# Reading the interface between a minibinder and a MEDS domain protein

The target is a MEDS domain-containing protein from Desulfobacterales, possibly a single domain of it. Its site combines a helical stretch with neighboring strands and loops, and a 94-residue minibinder meets it with its fourth and fifth helices.

Target sequence: MVKKTRKVSLGVADEPFDEGRHIIYVYRDDAERKKTMARFFRQGLAENDRLLYMVDDISSAEMVKELQELGVDTDARINDFDLYPGHYACCPDAYFSAEFMLGVVARYYQSAMDQGYAGARGIGEMSWALEENRAHLEDLLVYEARLNRVLQNHPLTTVCQYDASRFDPAVIMDMLTIHPLMIVRGQLVKNPGFMEPERFLEKYRSQNTMDHA

Starting binder: SPLAFLDNIDFAGVRRFMREPRENLGNAADMLQELADEVERRGDKSLAKFTRFVVRILREGDVDDPEQQRQYQRLFTILELFLERFIARQRAAR

Predicted structure:
């Protein structure tokens, strides 16, 4: 029986929160996003987390530069990071698989624990899902909803980044309902619209059941 | 001009609600409901759906809870980003 979960921080003067939370970051300003994510990663290093970076639109070199500007000795810490293009980690055969990506998250957390880290944290930017022939948006929703359950046993603190200039508002609404925490303009808050993931999936399916007949 | 209505959405009034909630709650939710209806009439069902989501949260919320006030402010920020996008599209279509 576990009575207390490890507390972690975003590194932006936020209140500590339980590790392994599923956080949506709705953004438009790339400079703000880069700095916020670099601070999130610097805080992870301070908390002895292993770091998973899965972002296509900010190169690994740019993230390393942001960390260096925050005073991180990236050469000394290189073994604490795994830096991949987002489409590579989630879409090894050019197509998104929710089951595959859920497995990646679970295995990464377990590997970090086996290596002696206190925890793990990851960031992903999701705009690759909007590219033609990359993913169905329904599969992305299923992934995000089911990730909540995976994180209960593999508490990788996860930030999923959504570009407000590219994603439809209704898609962002659905994503908000399946992420318990959100970051907007660098501020972390609880998501008031959060719905239990199994209930979300049942509701989503019932709204789309006419396609199954 | 229907665009003048959108340009006059009083997000300052909604933020004032977060400071003085009882006096402004109905006005903010009612204004956003009217916005959702107008946005839908203009063909953006996606933004209308998001806006109605925010309306529901405001009407069901606890206006005296400081944590919920912060949550509303973040939802308003997201809505503002989408409204700016919508307004830009409307102006470009003229």
């Amino acid at each position: 029986m576990v009575k207390k979960t490890r507390k972690v921080s975003l590194g932006v003067a936020d209140e500590p929160f339980d590790e392994g939370r599923h956080i949506i970051y709705v953004y438009r300003d790339d400079a703000e996003r880069k700095k916020t994510m670099a601070r999130f990663f610097r805080q992870g290093l301070a908390e002895n987390d292993r770091l998973l970076y899965m972002v296509d639109d900010i190169s690994s070199a740019e993230m390393v530069k942001e960390l260096q500007e925050l005073g991180v000795d990236t050469d000394a810490r290189i073994n604490d990071f795994d830096l991949y293009p987002g489409h590579y980690a989630c879409c090894p055969d050019a197509y998104f698989s929710a089951e595959f990506m859920l497995g990646v998250v679970a295995r990464y957390y377990q590997s970090a624990m086996d290596q002696g880290y206190a925890g793990a944290r990851g960031i992903g930017e999701m705009s690759w899902a909007l590219e033609e022939n990359r993913a169905h948006l329904e599969d992305l929703l299923v992934y995000e909803a089911r990730l909540n359950r995976v994180l209960q046993n593999h508490p990788l603190t996860t930030v999923c980044q959504y570009d407000a200039s590219r994603f439809d508002p209704a898609v962002i609404m659905d994503m908000l309902t399946i992420h318990p925490l959100m970051i907007v303009r660098g501020q972390l808050v609880k998501n008031p619209g959060f719905m239990e993931p199994e209930r979300f999936l049942e509701k989503y399916r019932s709204q789309n059941t006419m396609d199954h007949a | 001009s229907p665009l003048a209505f959108l340009d006059n959405i009083d997000f300052a009034g909604v933020r004032r609600f977060m400071r003085e909630p009882r006096e402004n709650l109905g006005n903010a939710a009612d204004m956003l409901q009217e916005l959702a209806d107008e946005v839908e009439r203009r063909g953006d069902k996606s933004l209308a759906k998001f806006t109605r989501f925010v309306v529901r949260i405001l009407r069901e919320g606890d206006v005296d809870d400081p944590e919920q006030q912060r949550q509303y402010q973040r939802l308003f920020t997201i809505l503002e980003l989408f409204l700016e996008r919508f307004i830009a599209r409307q102006r470009a279509a003229r």

Every structure and change in binding described here is computed, not measured. Each design adds binder mutations to the parent sequence, the best so far, and is compared with it.

## Phenylalanine 53 to tyrosine, leucine 81 to arginine

Binder Phe53 rests on target Met173, Leu176 and Gly193, and Leu81 on target Arg28 and Ala164. Would these mutations be a predicted upgrade for binding?

No, a large downgrade. Tyr53 keeps only Met173. Arg81 hydrogen-bonds to the target's Val26 backbone but sits near its Arg28 and Arg185. Charge repulsion and lost packing may both contribute.

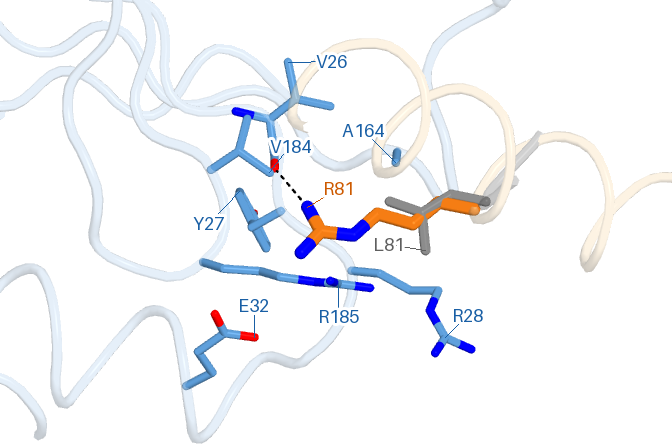
Leucine 81 to arginine near target Val26, Arg28 and Arg185, with the old side chain gray, the new one orange and target residues blue. The close-ups each come from a single predicted structure, whose polar contacts are dashed; the text follows the consensus of the predictions, so the two can differ.

## Leucine 47 to lysine, arginine 85 to tyrosine

Binder Leu47 touches target Pro169, while Arg85 hydrogen-bonds to the backbone of target Ala164 and Phe167. Is this design predicted to attach better?

No, far less well, and the complex cannot be modelled reliably. Tyrosine cannot reproduce arginine's array of hydrogen-bond donors, a plausible cause, though Lys47 may share the blame.

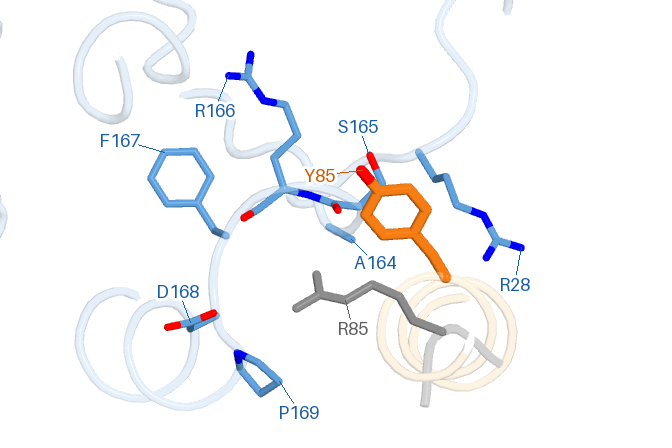
Arginine 85 to tyrosine, overlaid on the earlier pose, with target Ala164, Ser165 and Phe167.

## Serine 46 to alanine, arginine 70 to asparagine, glutamine 71 to glutamate

Binder Ser46 hydrogen-bonds to the target's Ala170 backbone, Arg70 grazes target Val189, and Gln71 meets target Val189, Lys190 and Pro192. Would the modelled grip loosen?

No, it stays about the same. Ala46 loses the hydrogen bond, Asn70 remains marginal, and Glu71 keeps Lys190 and Pro192. The original side chains seem dispensable.

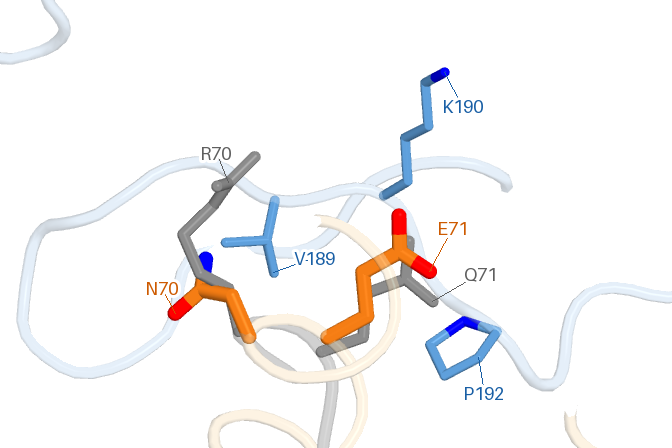
Glutamine 71 to glutamate and arginine 70 to asparagine, with target Val189, Lys190 and Pro192.

## Asparagine 8 to aspartate, arginine 74 to alanine, leucine 81 to isoleucine

Binder Asn8 has no lasting target contact. Arg74 hydrogen-bonds to the target's Val184 backbone and touches its Gln187 and Val189, while Leu81 meets its Arg28 and Ala164. Would this be a predicted upgrade?

Yes, and it becomes the parent sequence. Ala74 sits against target Met182 and Val184, Ile81 keeps leucine's partners, and binder Gln71 gains a hydrogen bond to the target's Lys190 backbone. A small side chain may fit these hydrophobic strand residues better, but no mutation can be credited alone.

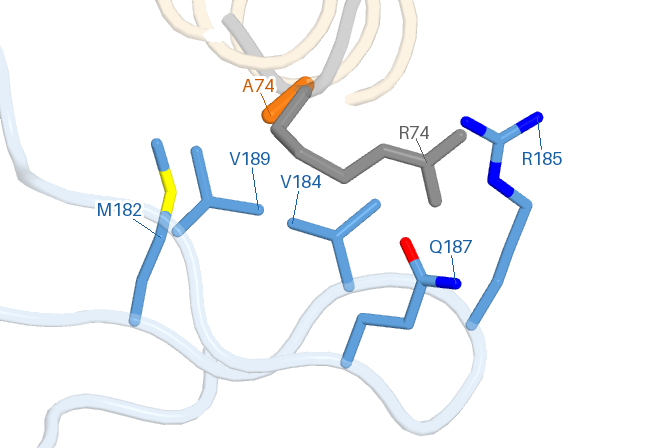
Arginine 74 to alanine, with target Met182, Val184, Gln187 and Val189.

## Serine 1 to proline, serine 46 to glycine, glutamine 71 to phenylalanine

Binder Ser1 is off the interface, while Ser46 and Gln71 hydrogen-bond to the backbone of target Ala170 and Lys190, respectively. Should we expect better attachment?

No, predicted binding is about as before. Both bonds disappear, and Phe71 lies against target Met182, Asn191 and Pro192. Its packing may compensate, or the bonds may be worth little.

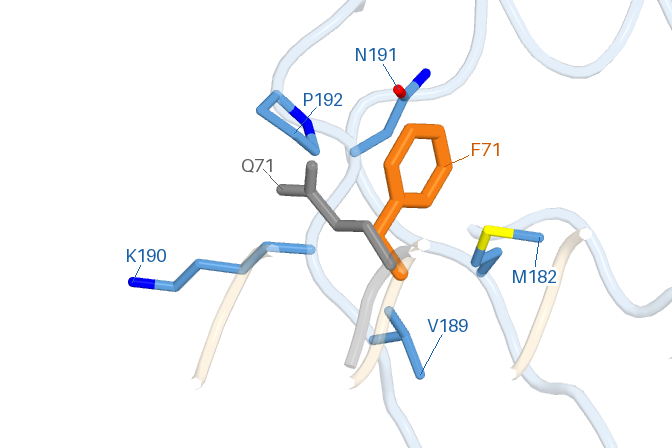
Glutamine 71 to phenylalanine, with target Met182, Lys190, Asn191 and Pro192.

## Isoleucine 9 to valine, glutamine 90 to methionine

Neither binder Ile9 nor Gln90 touches the target consistently. Would this design lose grip in the model?

No, its grip is essentially unchanged. Both replacements also stay clear of the target, which probably explains it. Binder Leu47 slips off target Pro169 at no apparent cost.

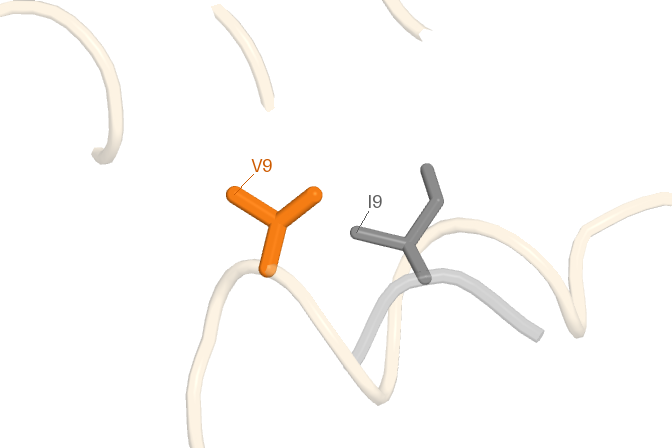
Isoleucine 9 to valine, with the old binder overlaid on the new pose and no target residue close enough to draw.

## Serine 46 to isoleucine, isoleucine 81 to arginine

Binder Ser46 bonds to target Ala170, and Ile81 rests on target Arg28 and Ala164. Suppose both are swapped: is that a predicted upgrade?

No, a steep downgrade. Ile46 trades its hydrogen bond for packing on target Asp168, Pro169 and Ala170. Arg81 again bonds to the target's Val26 backbone beside Arg28. Two large drops now share Arg81, suggesting that positive charge is unwelcome here, though it is never tested alone.

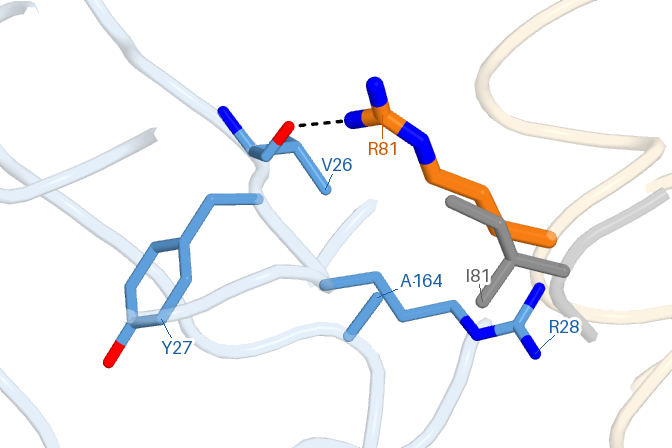
Isoleucine 81 to arginine, with target Val26, Arg28 and Ala164.

## Leucine 47 to tyrosine, isoleucine 81 to glutamine

Binder Leu47 meets target Pro169, and Ile81 meets target Arg28 and Ala164. Does the binder now attach better in the prediction?

No, much as before. Tyr47 only brushes Pro169, while Gln81 keeps both partners, although binder Glu84 loses a salt bridge to target Arg28. Position 81 apparently accepts a polar, uncharged side chain.

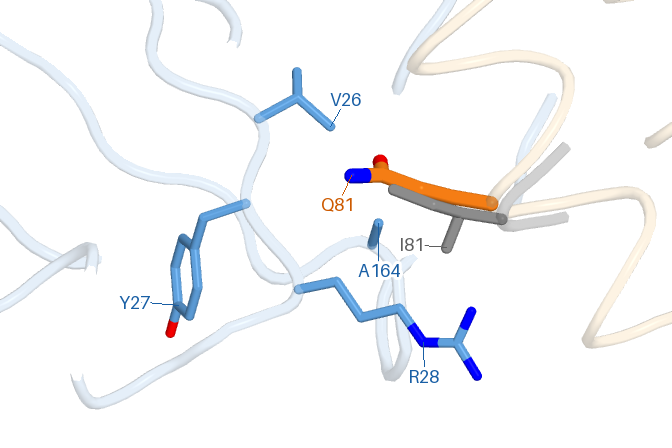
Isoleucine 81 to glutamine, with target Arg28 and Ala164.

## Phenylalanine 50 to leucine, glutamine 71 to methionine, isoleucine 78 to glutamine

Binder Phe50 covers target Pro169, Met173 and Leu176, Gln71 bonds to target Lys190, and Ile78 touches target Val26. Would the predicted grip loosen?

Yes, it loosens. Leu50 no longer reaches Leu176, Met71 keeps its packing without the hydrogen bond, and Gln78 shifts to target Val184. A smaller residue at 50 and an amide amid hydrophobic neighbors at 78 are both plausible costs.

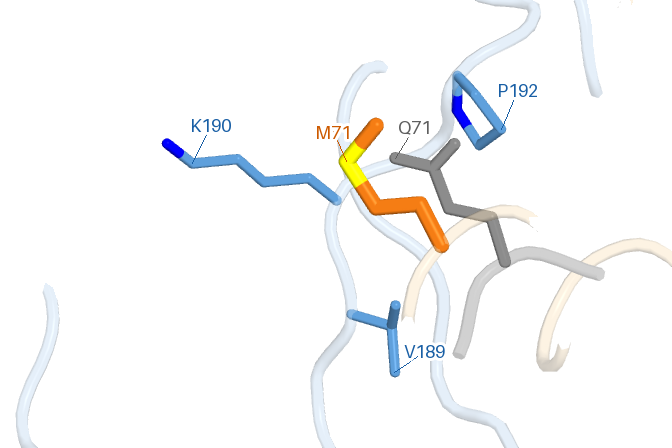
Glutamine 71 to methionine, with target Val189, Lys190 and Pro192.

## Leucine 47 to phenylalanine, phenylalanine 50 to tryptophan, alanine 74 to serine

Binder Leu47 and Phe50 share target Pro169, Phe50 also reaches target Met173 and Leu176, and Ala74 meets target Met182 and Val184. Is an upgrade predicted?

No, more of a wash. Phe47 skims Pro169, Ser74 keeps Val184, and Trp50 covers target Ile172, Met173 and Leu176. Keeping an aromatic ring at 50 and a small residue at 74 probably preserves the fit.

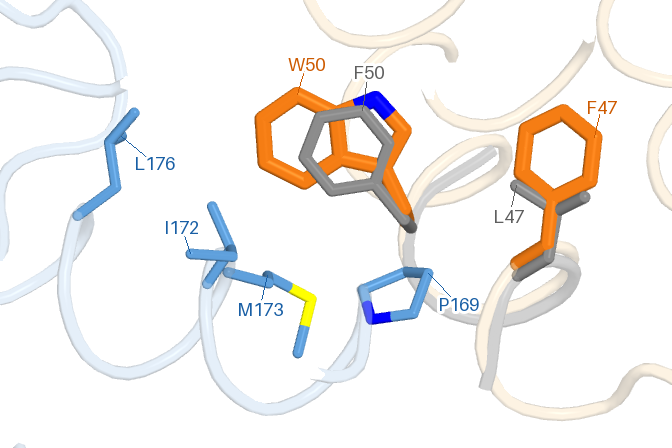
Phenylalanine 50 to tryptophan and leucine 47 to phenylalanine, with target Pro169, Ile172, Met173 and Leu176.

## Phenylalanine 53 to valine, arginine 70 to tryptophan, glutamine 71 to valine

In the current parent sequence, Phe53 touches target Met173 and Thr177, Arg70 grazes target Val189, and Gln71 bonds to target Lys190. Is attachment predicted to improve?

No, it falls sharply. Trp70 gains packing on target Gln187 and Val189, but Val71 loses Lys190 and Val53 keeps only Met173. Binder Lys49 and Phe50 also lose packing on the target helix, so removing the ring at 53 may unsettle the whole patch.

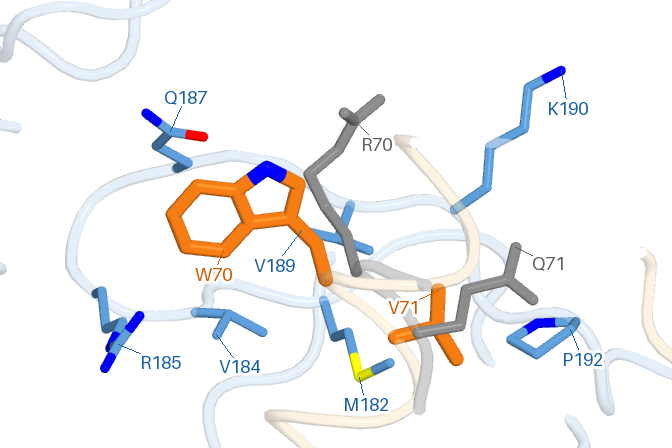
Glutamine 71 to valine and arginine 70 to tryptophan, with target Gln187, Val189, Lys190 and Pro192.

## Phenylalanine 53 to tyrosine, phenylalanine 82 to histidine

Binder Phe53 lies on target Met173 and Thr177, and Phe82 on target Ala164, Pro169 and Ile172. Would this design be expected to lose grip?

Yes, its predicted grip weakens. Tyr53 again touches only Met173. His82 hydrogen-bonds to the backbone of target Ala164 and Phe167 but gives up Ile172. More polar rings may suit these largely hydrophobic surfaces less well, though their effects cannot be separated.

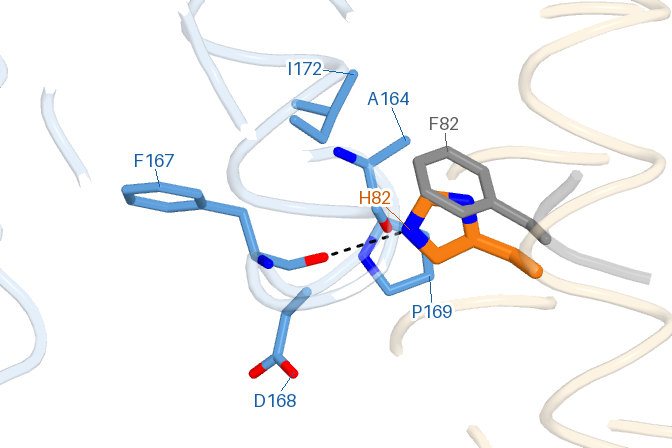
Phenylalanine 82 to histidine, with target Ala164, Phe167, Pro169 and Ile172.

## Glutamate 67 to phenylalanine, leucine 75 to phenylalanine, phenylalanine 82 to leucine

Binder Glu67 just brushes target Val189 and Lys190, Leu75 meets target Pro192, and Phe82 spans target Ala164, Pro169 and Ile172. Would these swaps upgrade predicted binding?

No, they downgrade it. Phe67 finds no stable partner, and Phe75 adds target Leu176 and Met182, but Leu82 retains only Pro169. The loss at 82 may outweigh the gain at 75, or Phe75 may crowd the interface.

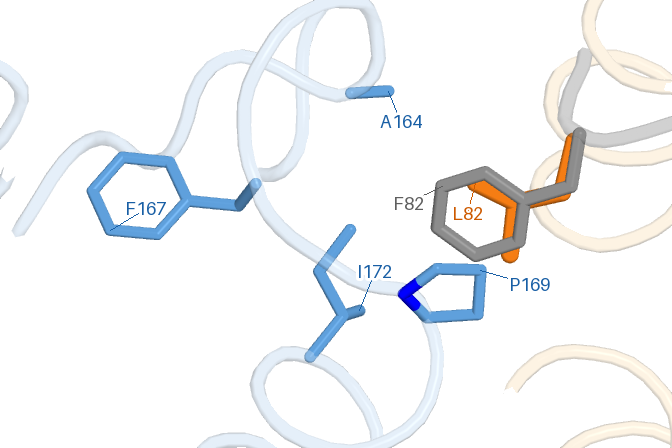
Phenylalanine 82 to leucine, with target Ala164, Pro169 and Ile172.

## Glutamine 71 to leucine, isoleucine 78 to leucine, phenylalanine 82 to tyrosine

Binder Gln71 bonds to target Lys190, Ile78 touches target Val26, and Phe82 nestles among target Ala164, Pro169 and Ile172. Does the modelled binder attach better?

No, less well. Leu78 keeps Val26, but Leu71 loses Lys190 and Tyr82 holds only Pro169. Tyrosine's hydroxyl may keep the ring from seating as phenylalanine does.

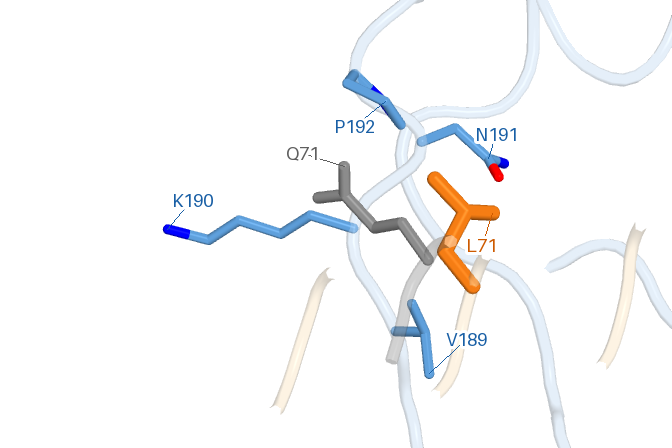
Glutamine 71 to leucine, with target Val189, Lys190 and Pro192.

## Isoleucine 78 to methionine, isoleucine 81 to alanine

Binder Ile78 contacts target Val26, and Ile81 contacts target Arg28 and Ala164. Would the computed grip slacken?

No, it holds about steady. Met78 keeps Val26 and reaches target Leu176, while Ala81 keeps only Arg28. Bulk at 81 seems optional, unless methionine's reach makes up for it.

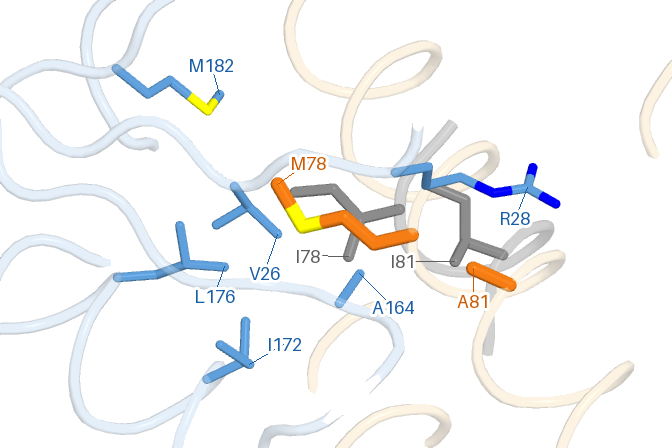
Isoleucine 78 to methionine and isoleucine 81 to alanine, with target Val26, Arg28, Ala164 and Leu176.

## Proline 21 to valine, threonine 77 to aspartate

In the parent sequence, neither Pro21, in the second helix, nor Thr77, in the fifth, has a persistent target contact. Would this pair be a predicted upgrade?

Yes, and both mutations carry forward. Asp77 lies against target Val184 and Arg185, and binder Phe53 and Leu75 regain target Leu176 and Met182, respectively. Negative charge probably suits the neighborhood of Arg185, although no salt bridge appears. Val21 stays off the interface but could help through the fold.

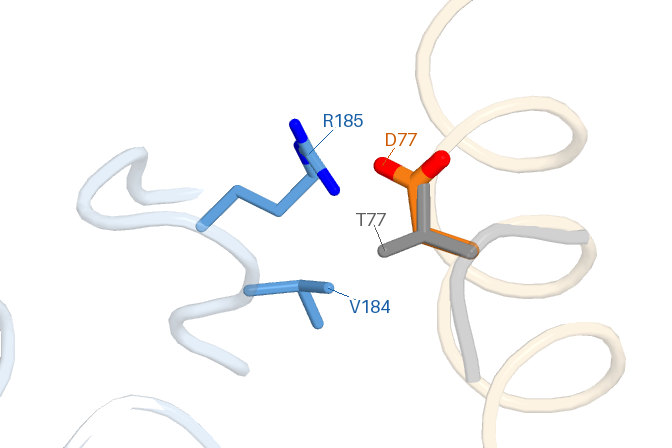
Threonine 77 to aspartate, with target Val184 and Arg185.

## Glutamine 71 to glutamate, isoleucine 81 to tryptophan, phenylalanine 82 to histidine

Binder Gln71 meets target Lys190 and Pro192, Ile81 meets target Arg28 and Ala164, and Phe82 meets target Ala164, Pro169 and Ile172. Is better attachment predicted?

No, about the same. Glu71 keeps its partners, and His82 keeps Pro169 and Ile172. Trp81 spreads further, onto target Val26, Tyr27, Val184 and Arg185. That coverage may offset a cost from His82, or histidine may simply be tolerated here.

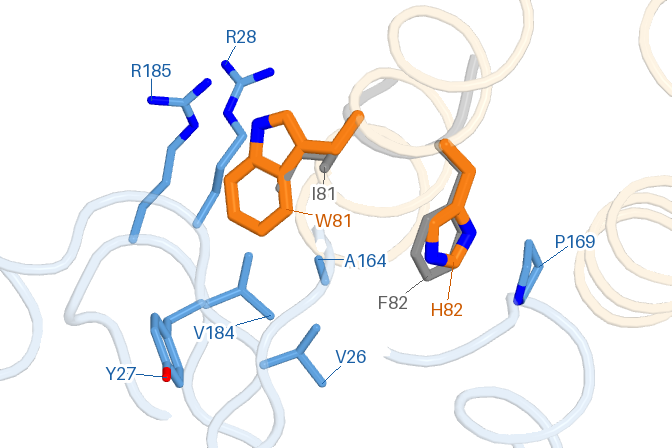
Isoleucine 81 to tryptophan and phenylalanine 82 to histidine, with target Val26, Arg28, Pro169 and Arg185.

## The best design

The best design combines asparagine 8 to aspartate, proline 21 to valine, arginine 74 to alanine, threonine 77 to aspartate and leucine 81 to isoleucine. It is predicted to bind better than the start, with a confidently modelled interface.

Final binder: SPLAFLDDIDFAGVRRFMREVRENLGNAADMLQELADEVERRGDKSLAKFTRFVVRILREGDVDDPEQQRQYQALFDILEIFLERFIARQRAAR

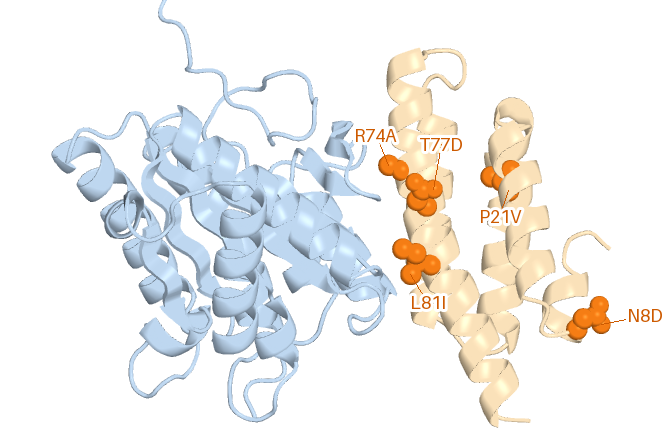
The whole complex, with the target pale blue, the binder pale orange and the changed side chains as orange spheres.

## What this target wants

The predictions favor a hydrophobic center, with binder Phe50, Phe53 and Phe82 covering the target helix from Pro169 to Leu176. Tryptophan is tolerated at 50, and isoleucine or methionine suits 78, beside target Val26.

Around that center, they favor a small residue at binder position 74, aspartate at 77 near target Arg185, and an uncharged residue at 81. Binder Arg85 appears worth keeping for its backbone hydrogen bonds, while positions 46, 47 and 71 accept several substitutions.

They disfavor arginine at 81, tyrosine or valine at 53, and leucine or tyrosine at 82. Because mutations always come in groups, these preferences remain inferences.